The target was a bacterial glutaredoxin, a small thiol-disulfide redox protein. Its binding site combined a helical face with a neighboring strand and loop, where hydrophobic side chains lay among charged ones.

Target sequence: MKKVTIYSRTGCHLCEIAIDKVKSVKNEFNFDLQIKLIDNSLDLEKEYGEQVPVIMIDDKVHDYWRVDLERFIEAIKS

Starting nanobody: EVQLLESGGGEVQPGGSLRLSCAASGFTISTVSMSWYRQAPGKQREWVSEITENGYTFYAESVKGRFTISRDNAKNTLYLQMSSLRAEDTAVYYCAKPDYDKDGSPSLHWGQGTLVTVKP

Here is the predicted structure of the unmutated complex.
């Protein structure tokens, strides 16, 4: 079962869109979803702050800023 | 030169239906993913639906089973068929295509929007 992590920020409009898209396919495709806010971490802010949302699949960057659901599903199924 | 022109909005009673259209020019809609977004008064713009280049369709949970995205490649037009409309569906609806800013960052090209009002 793949692990999906979305790094997000409070008030981030692009992050909310990406989260909505990933959630829209969760019932059809089996994966674990975790959303992590970077707001309270200087290390995460430094690494990802210009790139949120950052979509990770099994701890590897899959995409950032927006989600292409066809590419996402393909990566989940592989 | 890229233009997206939404139409079909209006007032409707709860439970009613509307079909929104988005006439595209300056590109071929079947070559990219096309999306609908909406913005209710006082809220941020939220994603509603997407149809991919290959024809796969996706919907936000709040509209699943009630909205249908489609396209007519011959008319270069994107559609959103809305049914079982509720007061919370009241918003300006926008179509969007993928784009890129000058620095290569992903962005969206937006239409002007069409207003849908569902009377309480």

Nothing here was measured at the bench; the structures and binding outcomes were all predictions.

In the starting model, the nanobody's framework residue W47 lay against target D20, K21, S24 and L69. CDR2 gathered around target E70 and placed F58 on a hydrophobic patch, while CDR3 reached target W65 and R66. Each mutant was made from the best design so far, the parent sequence, and compared with it.

Once T52L was introduced in CDR2, the nanobody became a weaker predicted binder. The threonine had rested against target E70 and hydrogen-bonded to it, whereas the mutant could not be placed reliably. Leucine brought more bulk and no hydroxyl, probably a poor exchange beside a carboxylate.

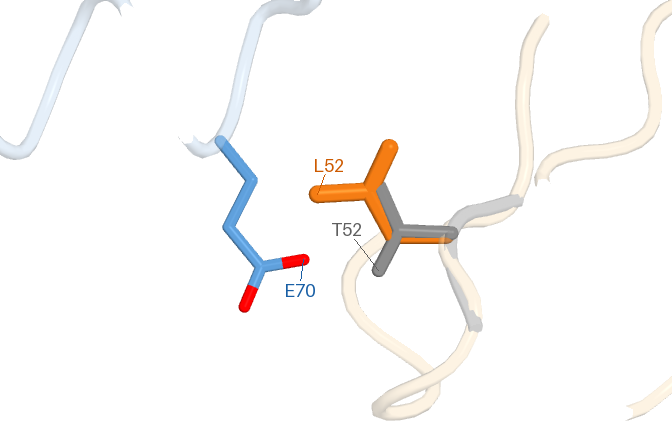
T52L laid onto the parent pose near target E70, with the old side chain gray, the new one orange and the target residue blue. Throughout, dashed lines are the polar contacts of just the one model drawn; only those that persist from model to model count as bonds in the text.

Engineered into the parent sequence, the CDR2 mutation F58L loosened predicted binding. The ring had covered target V25, L69 and I73, and without it no dependable pose emerged. Leucine kept the hydrophobic character but may have offered too little surface to span that patch.

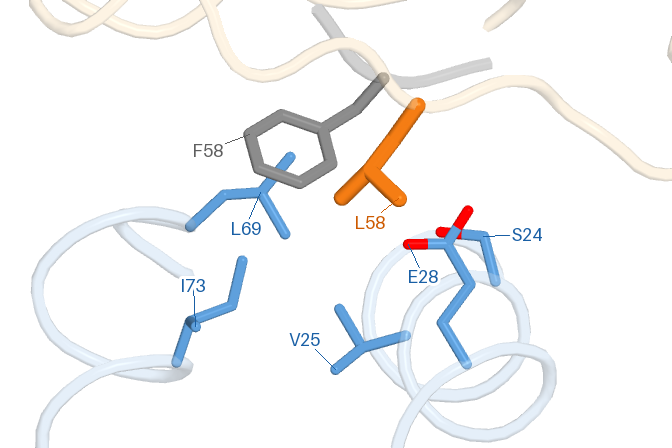
F58L with target S24, V25, E28, L69 and I73.

Y100R, in CDR3, was computed to be favorable and was carried forward. The tyrosine had only grazed target R66. The arginine sat near target R71, a like charge, which hardly explained the gain. The pose shifted, however: binder S33 gained a hydrogen bond to target D68, and binder E50 one to the backbone of target L69. These may have outweighed the hydrogen bonds lost by binder K64 and D99.

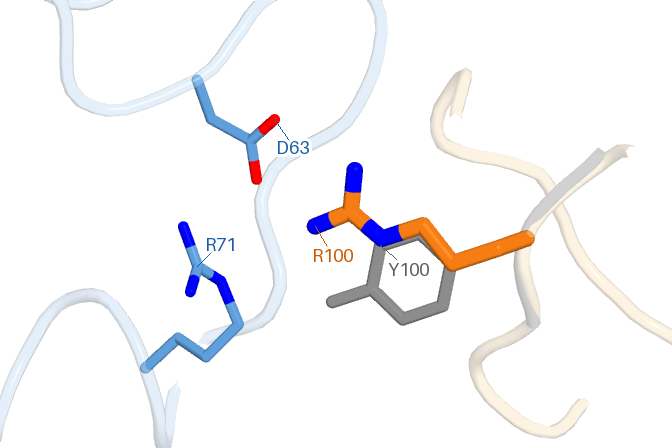
Y100R near target D63 and R71, with the parent laid onto the new pose.

With F58L swapped into this new parent sequence, the nanobody ended up a much weaker binder in the prediction. The phenylalanine had been contacting target S24, V25, L69 and I73, and the mutant again lacked a trustworthy pose. The broad aromatic face seemed important to this way of docking.

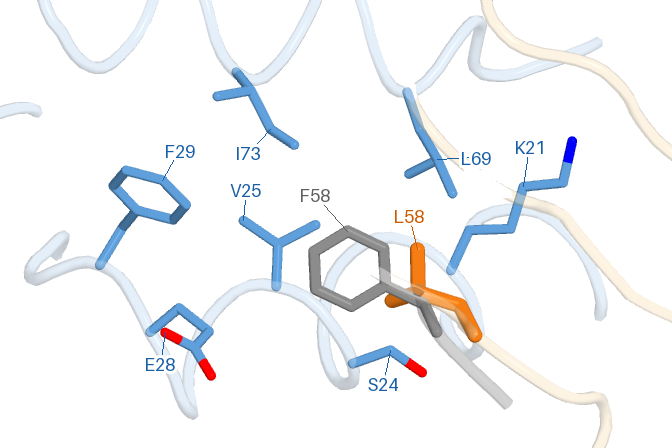
F58L among target K21, S24, V25, E28, F29, L69 and I73.

Once P98Q was introduced in CDR3, the nanobody became a tighter predicted binder, and the mutation joined Y100R in the parent sequence. Proline had brushed target D68, and glutamine only brushed V67 and D68, so direct contact explained little. In a shifted pose, binder W47 reached target I17, and binder Y56 met target V25 and hydrogen-bonded to E28, while framework contacts with target H13 were lost. Releasing proline's backbone constraint may have let the binder settle differently.

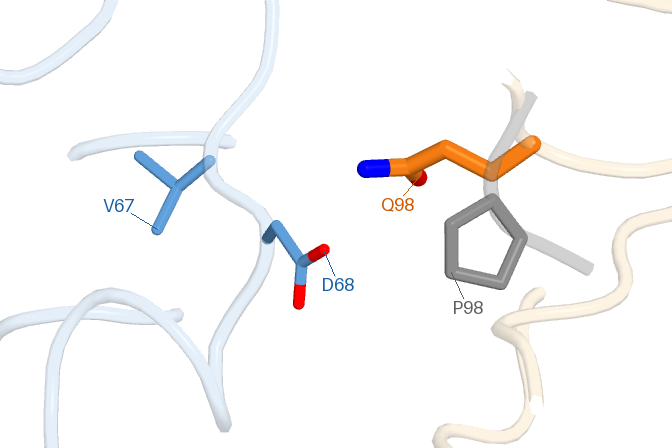
P98Q beside target V67 and D68.

The CDR2 mutation G55K loosened modelled binding. Glycine had lightly touched target E70, but the lysine found no stable partner, despite its complementary charge. Binder N54 and Q98 actually gained hydrogen bonds, so the contacts did not account for the loss. Perhaps the loop needed glycine's backbone freedom.

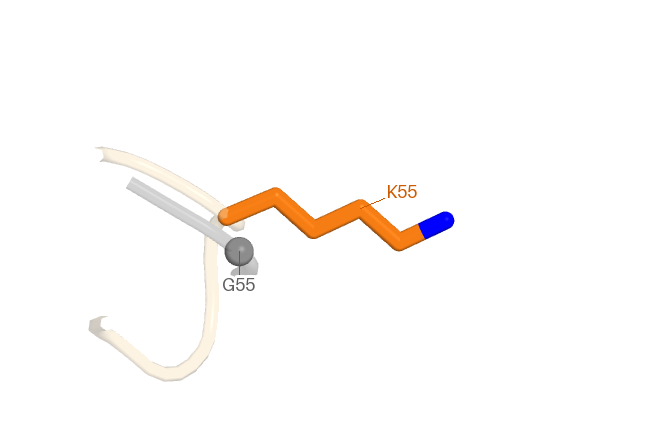
G55K, with no target residue close enough to be drawn.

Next door, N54R was predicted to be unfavorable. The asparagine had leaned on target E70 and hydrogen-bonded to it through the binder backbone. Arginine made a salt bridge with E70 and reached target I73, but the backbone bond disappeared, as did the hydrogen bond from binder T52. The new charge pair apparently did not repay that disruption.

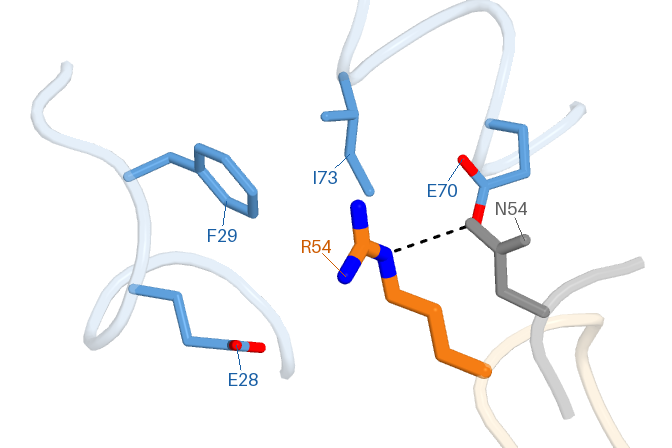
N54R with target E28, F29, E70 and I73.

Swapping in F58Y left a far weaker predicted binder. Phenylalanine had been lying against target K21, S24 and L69; tyrosine contacted S24, V25, L69 and I73 and hydrogen-bonded to E28. The pose moved, and binder Y56 lost its hold on target V25 and E28, while binder N54 lost its backbone bond to target E70. The added hydroxyl may have competed with Y56 for the same partner.

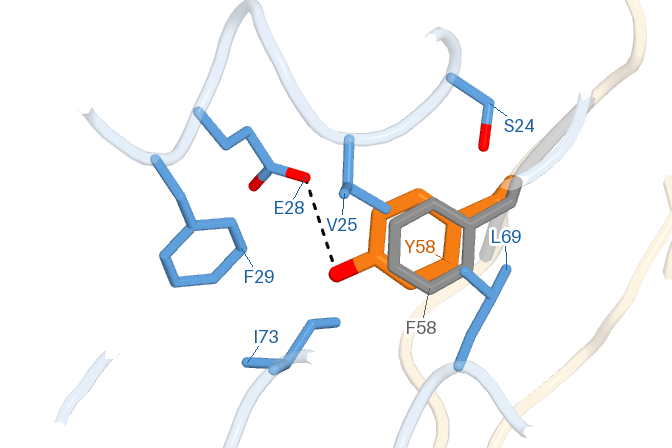
F58Y near target S24, V25, E28, L69 and I73, with the parent laid onto the new pose.

Once T52N was introduced, the nanobody became a much weaker binder by computation. Threonine had contacted target L69 and hydrogen-bonded to E70, and the mutant had no convincing placement. Since both leucine and a polar replacement had now fared badly, threonine's compact, branched shape probably mattered alongside its hydroxyl.

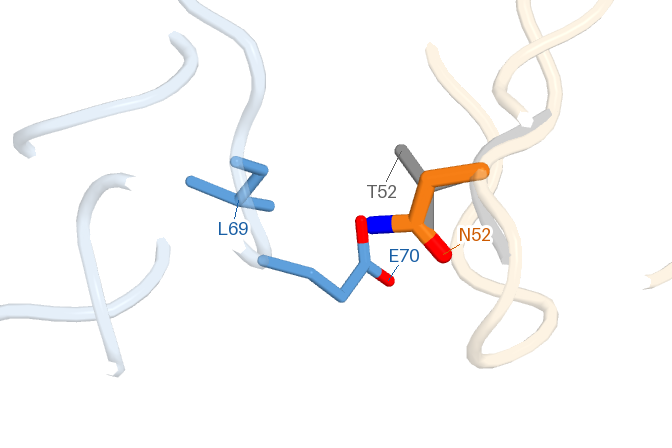
T52N laid onto the parent pose beside target L69 and E70.

Engineered into CDR3, the L108I mutation sharply loosened predicted binding. Leucine had rested on target R66, whereas isoleucine kept no persistent contact. The two were equal in size, but moving the branch closer to the backbone plausibly spoiled the fit against the arginine's long side chain.

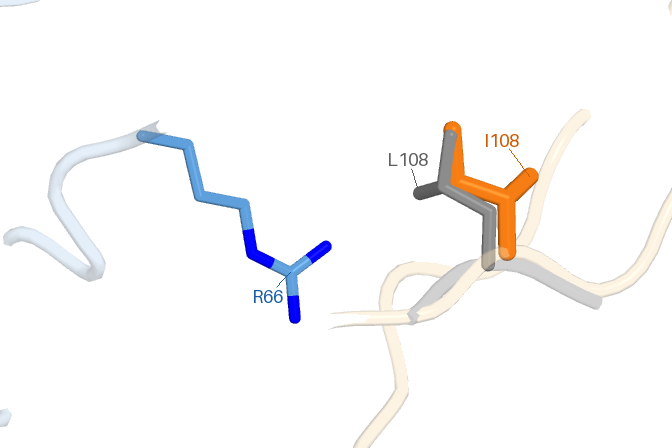
L108I next to target R66.

N54L had essentially no computed effect, and the parent sequence stayed as it was. Leucine kept both the packing against target E70 and the backbone hydrogen bond to it. Set beside N54R, this suggested that the asparagine's amide was dispensable as long as the loop's hydrogen bonds survived.

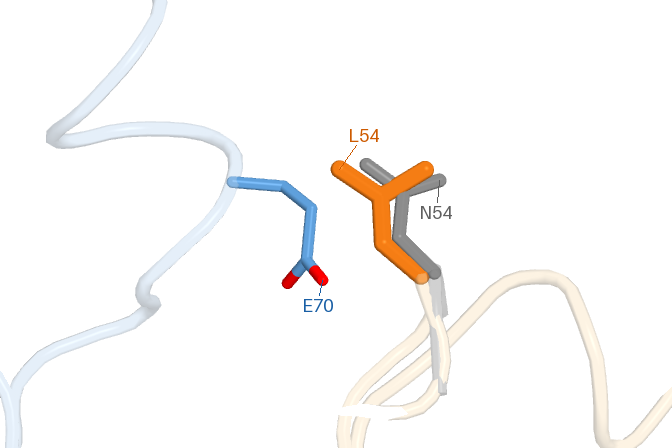
N54L next to target E70.

With Y56L swapped into CDR2, the nanobody ended up a far stronger predicted binder, and the parent sequence became Y56L+P98Q+Y100R. Tyrosine had contacted target V25 and L69 and hydrogen-bonded to E28; leucine lay against target D20 in a shifted pose. Binder S33 and Y37 gained hydrogen bonds to target K21 and R66, respectively, and binder W47 reached target H13. Binder E50 gave up its salt bridge to target K21, and binder T52 left target L69 and E70. Leucine beside aspartate offered little in itself, so the benefit probably came from reseating the whole interface.

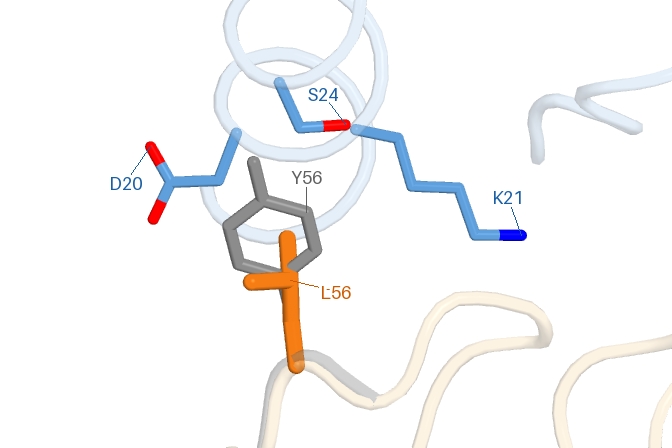
Y56L near target D20, K21 and S24, with the parent laid onto the new pose.

Once P106L was introduced in CDR3, the nanobody became a weaker modelled binder. Proline had nestled against target Y64 and W65, a familiar pairing of its ring with aromatic side chains. Leucine instead met target R66 and D68 in a different pose. Losing either the aromatic contact or the loop's stiffness could have been responsible.

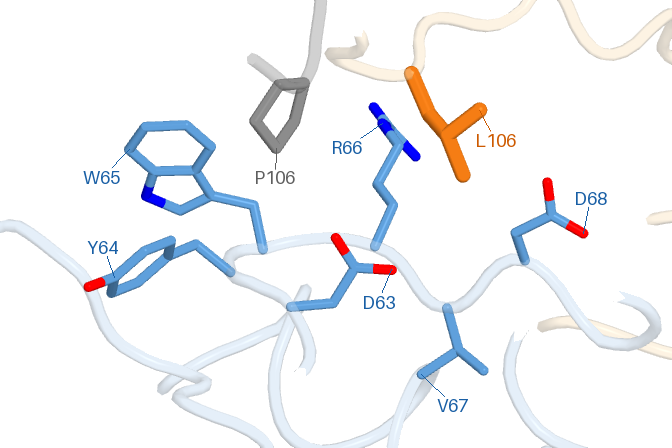
P106L alongside target D63 through D68.

Engineered into the current parent sequence, T52L greatly loosened predicted binding. Threonine now sat against target K21 without a hydrogen bond to the target. Leucine added target I17, but binder N54 came off target L69 and binder L56 off target D20. The larger side chain seemed to displace its neighbors, again pointing to shape at this position.

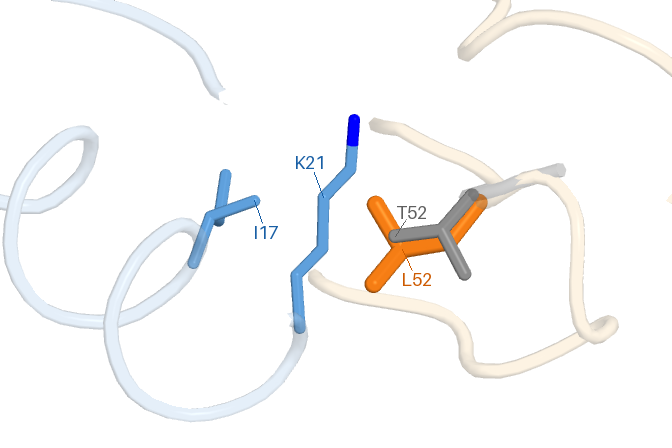
T52L with target I17 and K21.

L108D was predicted to be strongly unfavorable. Aspartate replaced leucine's packing on target R66 with a salt bridge, and binder R100 gained another with target D68. As the pose shifted, though, binder Y37 and E50 lost their bonds to R66, and binder W47 left target I17. The arginine already had polar partners, and the new acid may simply have competed with them. As with L108I, leucine's fit appeared hard to replace.

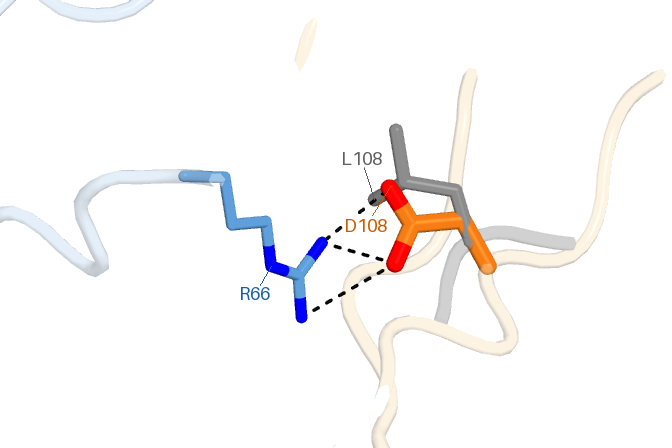
L108D beside target R66, with the parent laid onto the new pose.

Swapping in P106F gave a weaker predicted binder. Phenylalanine did not take over proline's contacts with target Y64 and W65, and instead lay on R66, V67 and D68 in a different pose. Both larger hydrophobic replacements had thus abandoned the aromatic pair, suggesting that proline's geometry counted for more than added surface.

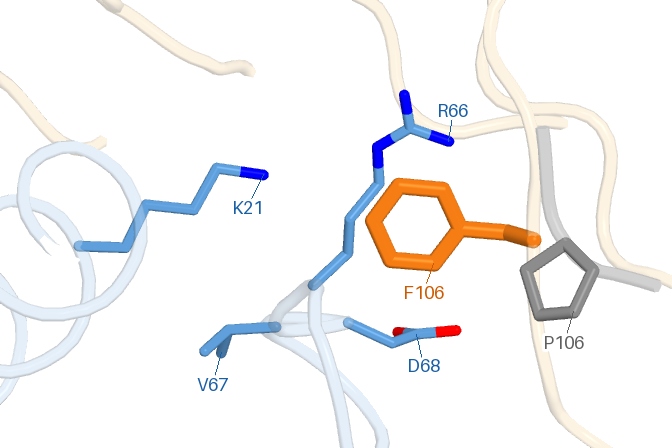
P106F near target K21, R66, V67 and D68, with the parent laid onto the new pose.

Once E53Y was introduced in CDR2, the nanobody became a far weaker binder in the model. Although close to the like-charged target D68, the glutamate had formed a salt bridge with K21 and a hydrogen bond to the L69 backbone. Tyrosine merely lay against target L69 and E70. The pose shifted, and binder S33 and Y37 lost their hydrogen bonds to target K21 and R66. The carboxylate had probably helped hold the interface in register.

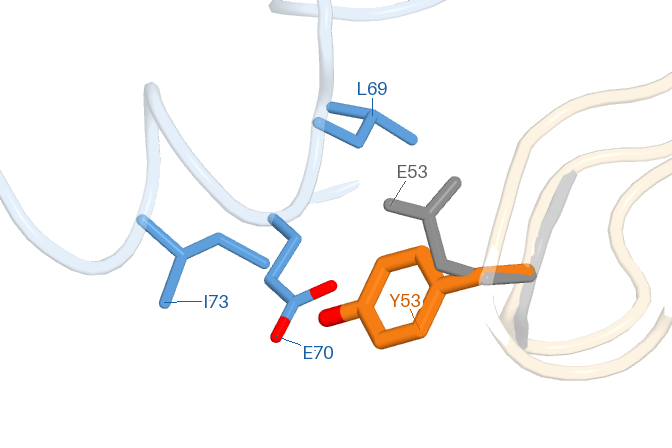
E53Y near target L69, E70 and I73, with the parent laid onto the new pose.

The best design overall was Y56L+P98Q+Y100R, which had a confidently modelled interface and was predicted to bind far better than the starting nanobody.

Final sequence: EVQLLESGGGEVQPGGSLRLSCAASGFTISTVSMSWYRQAPGKQREWVSEITENGLTFYAESVKGRFTISRDNAKNTLYLQMSSLRAEDTAVYYCAKQDRDKDGSPSLHWGQGTLVTVKP

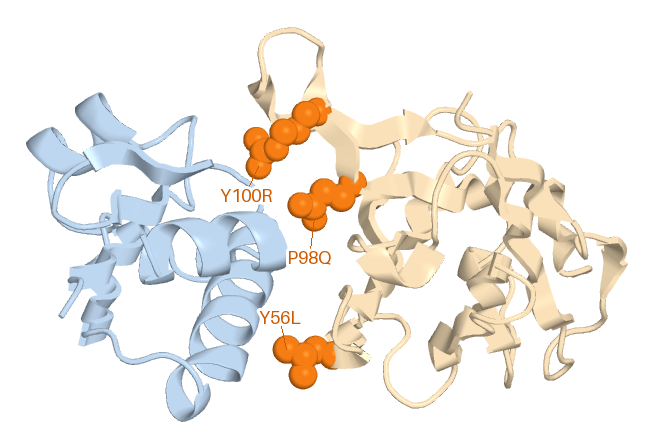
The whole final complex, with the target pale blue, the binder pale orange and the side chains of Y56L+P98Q+Y100R as orange spheres.

Taken together, the predictions favored a binder that surrounded two basic target residues, K21 and R66. K21 took a salt bridge from binder E53 and hydrogen bonds from binder S33 and Q98. R66 took a salt bridge from binder E50, a hydrogen bond from binder Y37, and packing from binder Q98 and L108. Alongside these, the binder's hydrophobic W47, L56 and F58 covered the helical stretch bearing target H13, I17 and D20. In CDR3, P106 rested on target Y64 and W65, and R100 paired with target D63 despite the nearby R71.

On the binder, the predictions therefore favored a compact threonine at 52, an acid at 53, glycine at 55, leucine over tyrosine at 56 and phenylalanine at 58, with glutamine at 98, arginine at 100, proline at 106 and leucine at 108. Position 54 tolerated leucine, although it, like 55 and 58, was probed only before Y56L moved the pose. They disfavored added bulk at 52, 53 and 106, even conservative substitutions at 58 and 108, and new salt bridges that came at the expense of existing hydrogen bonds.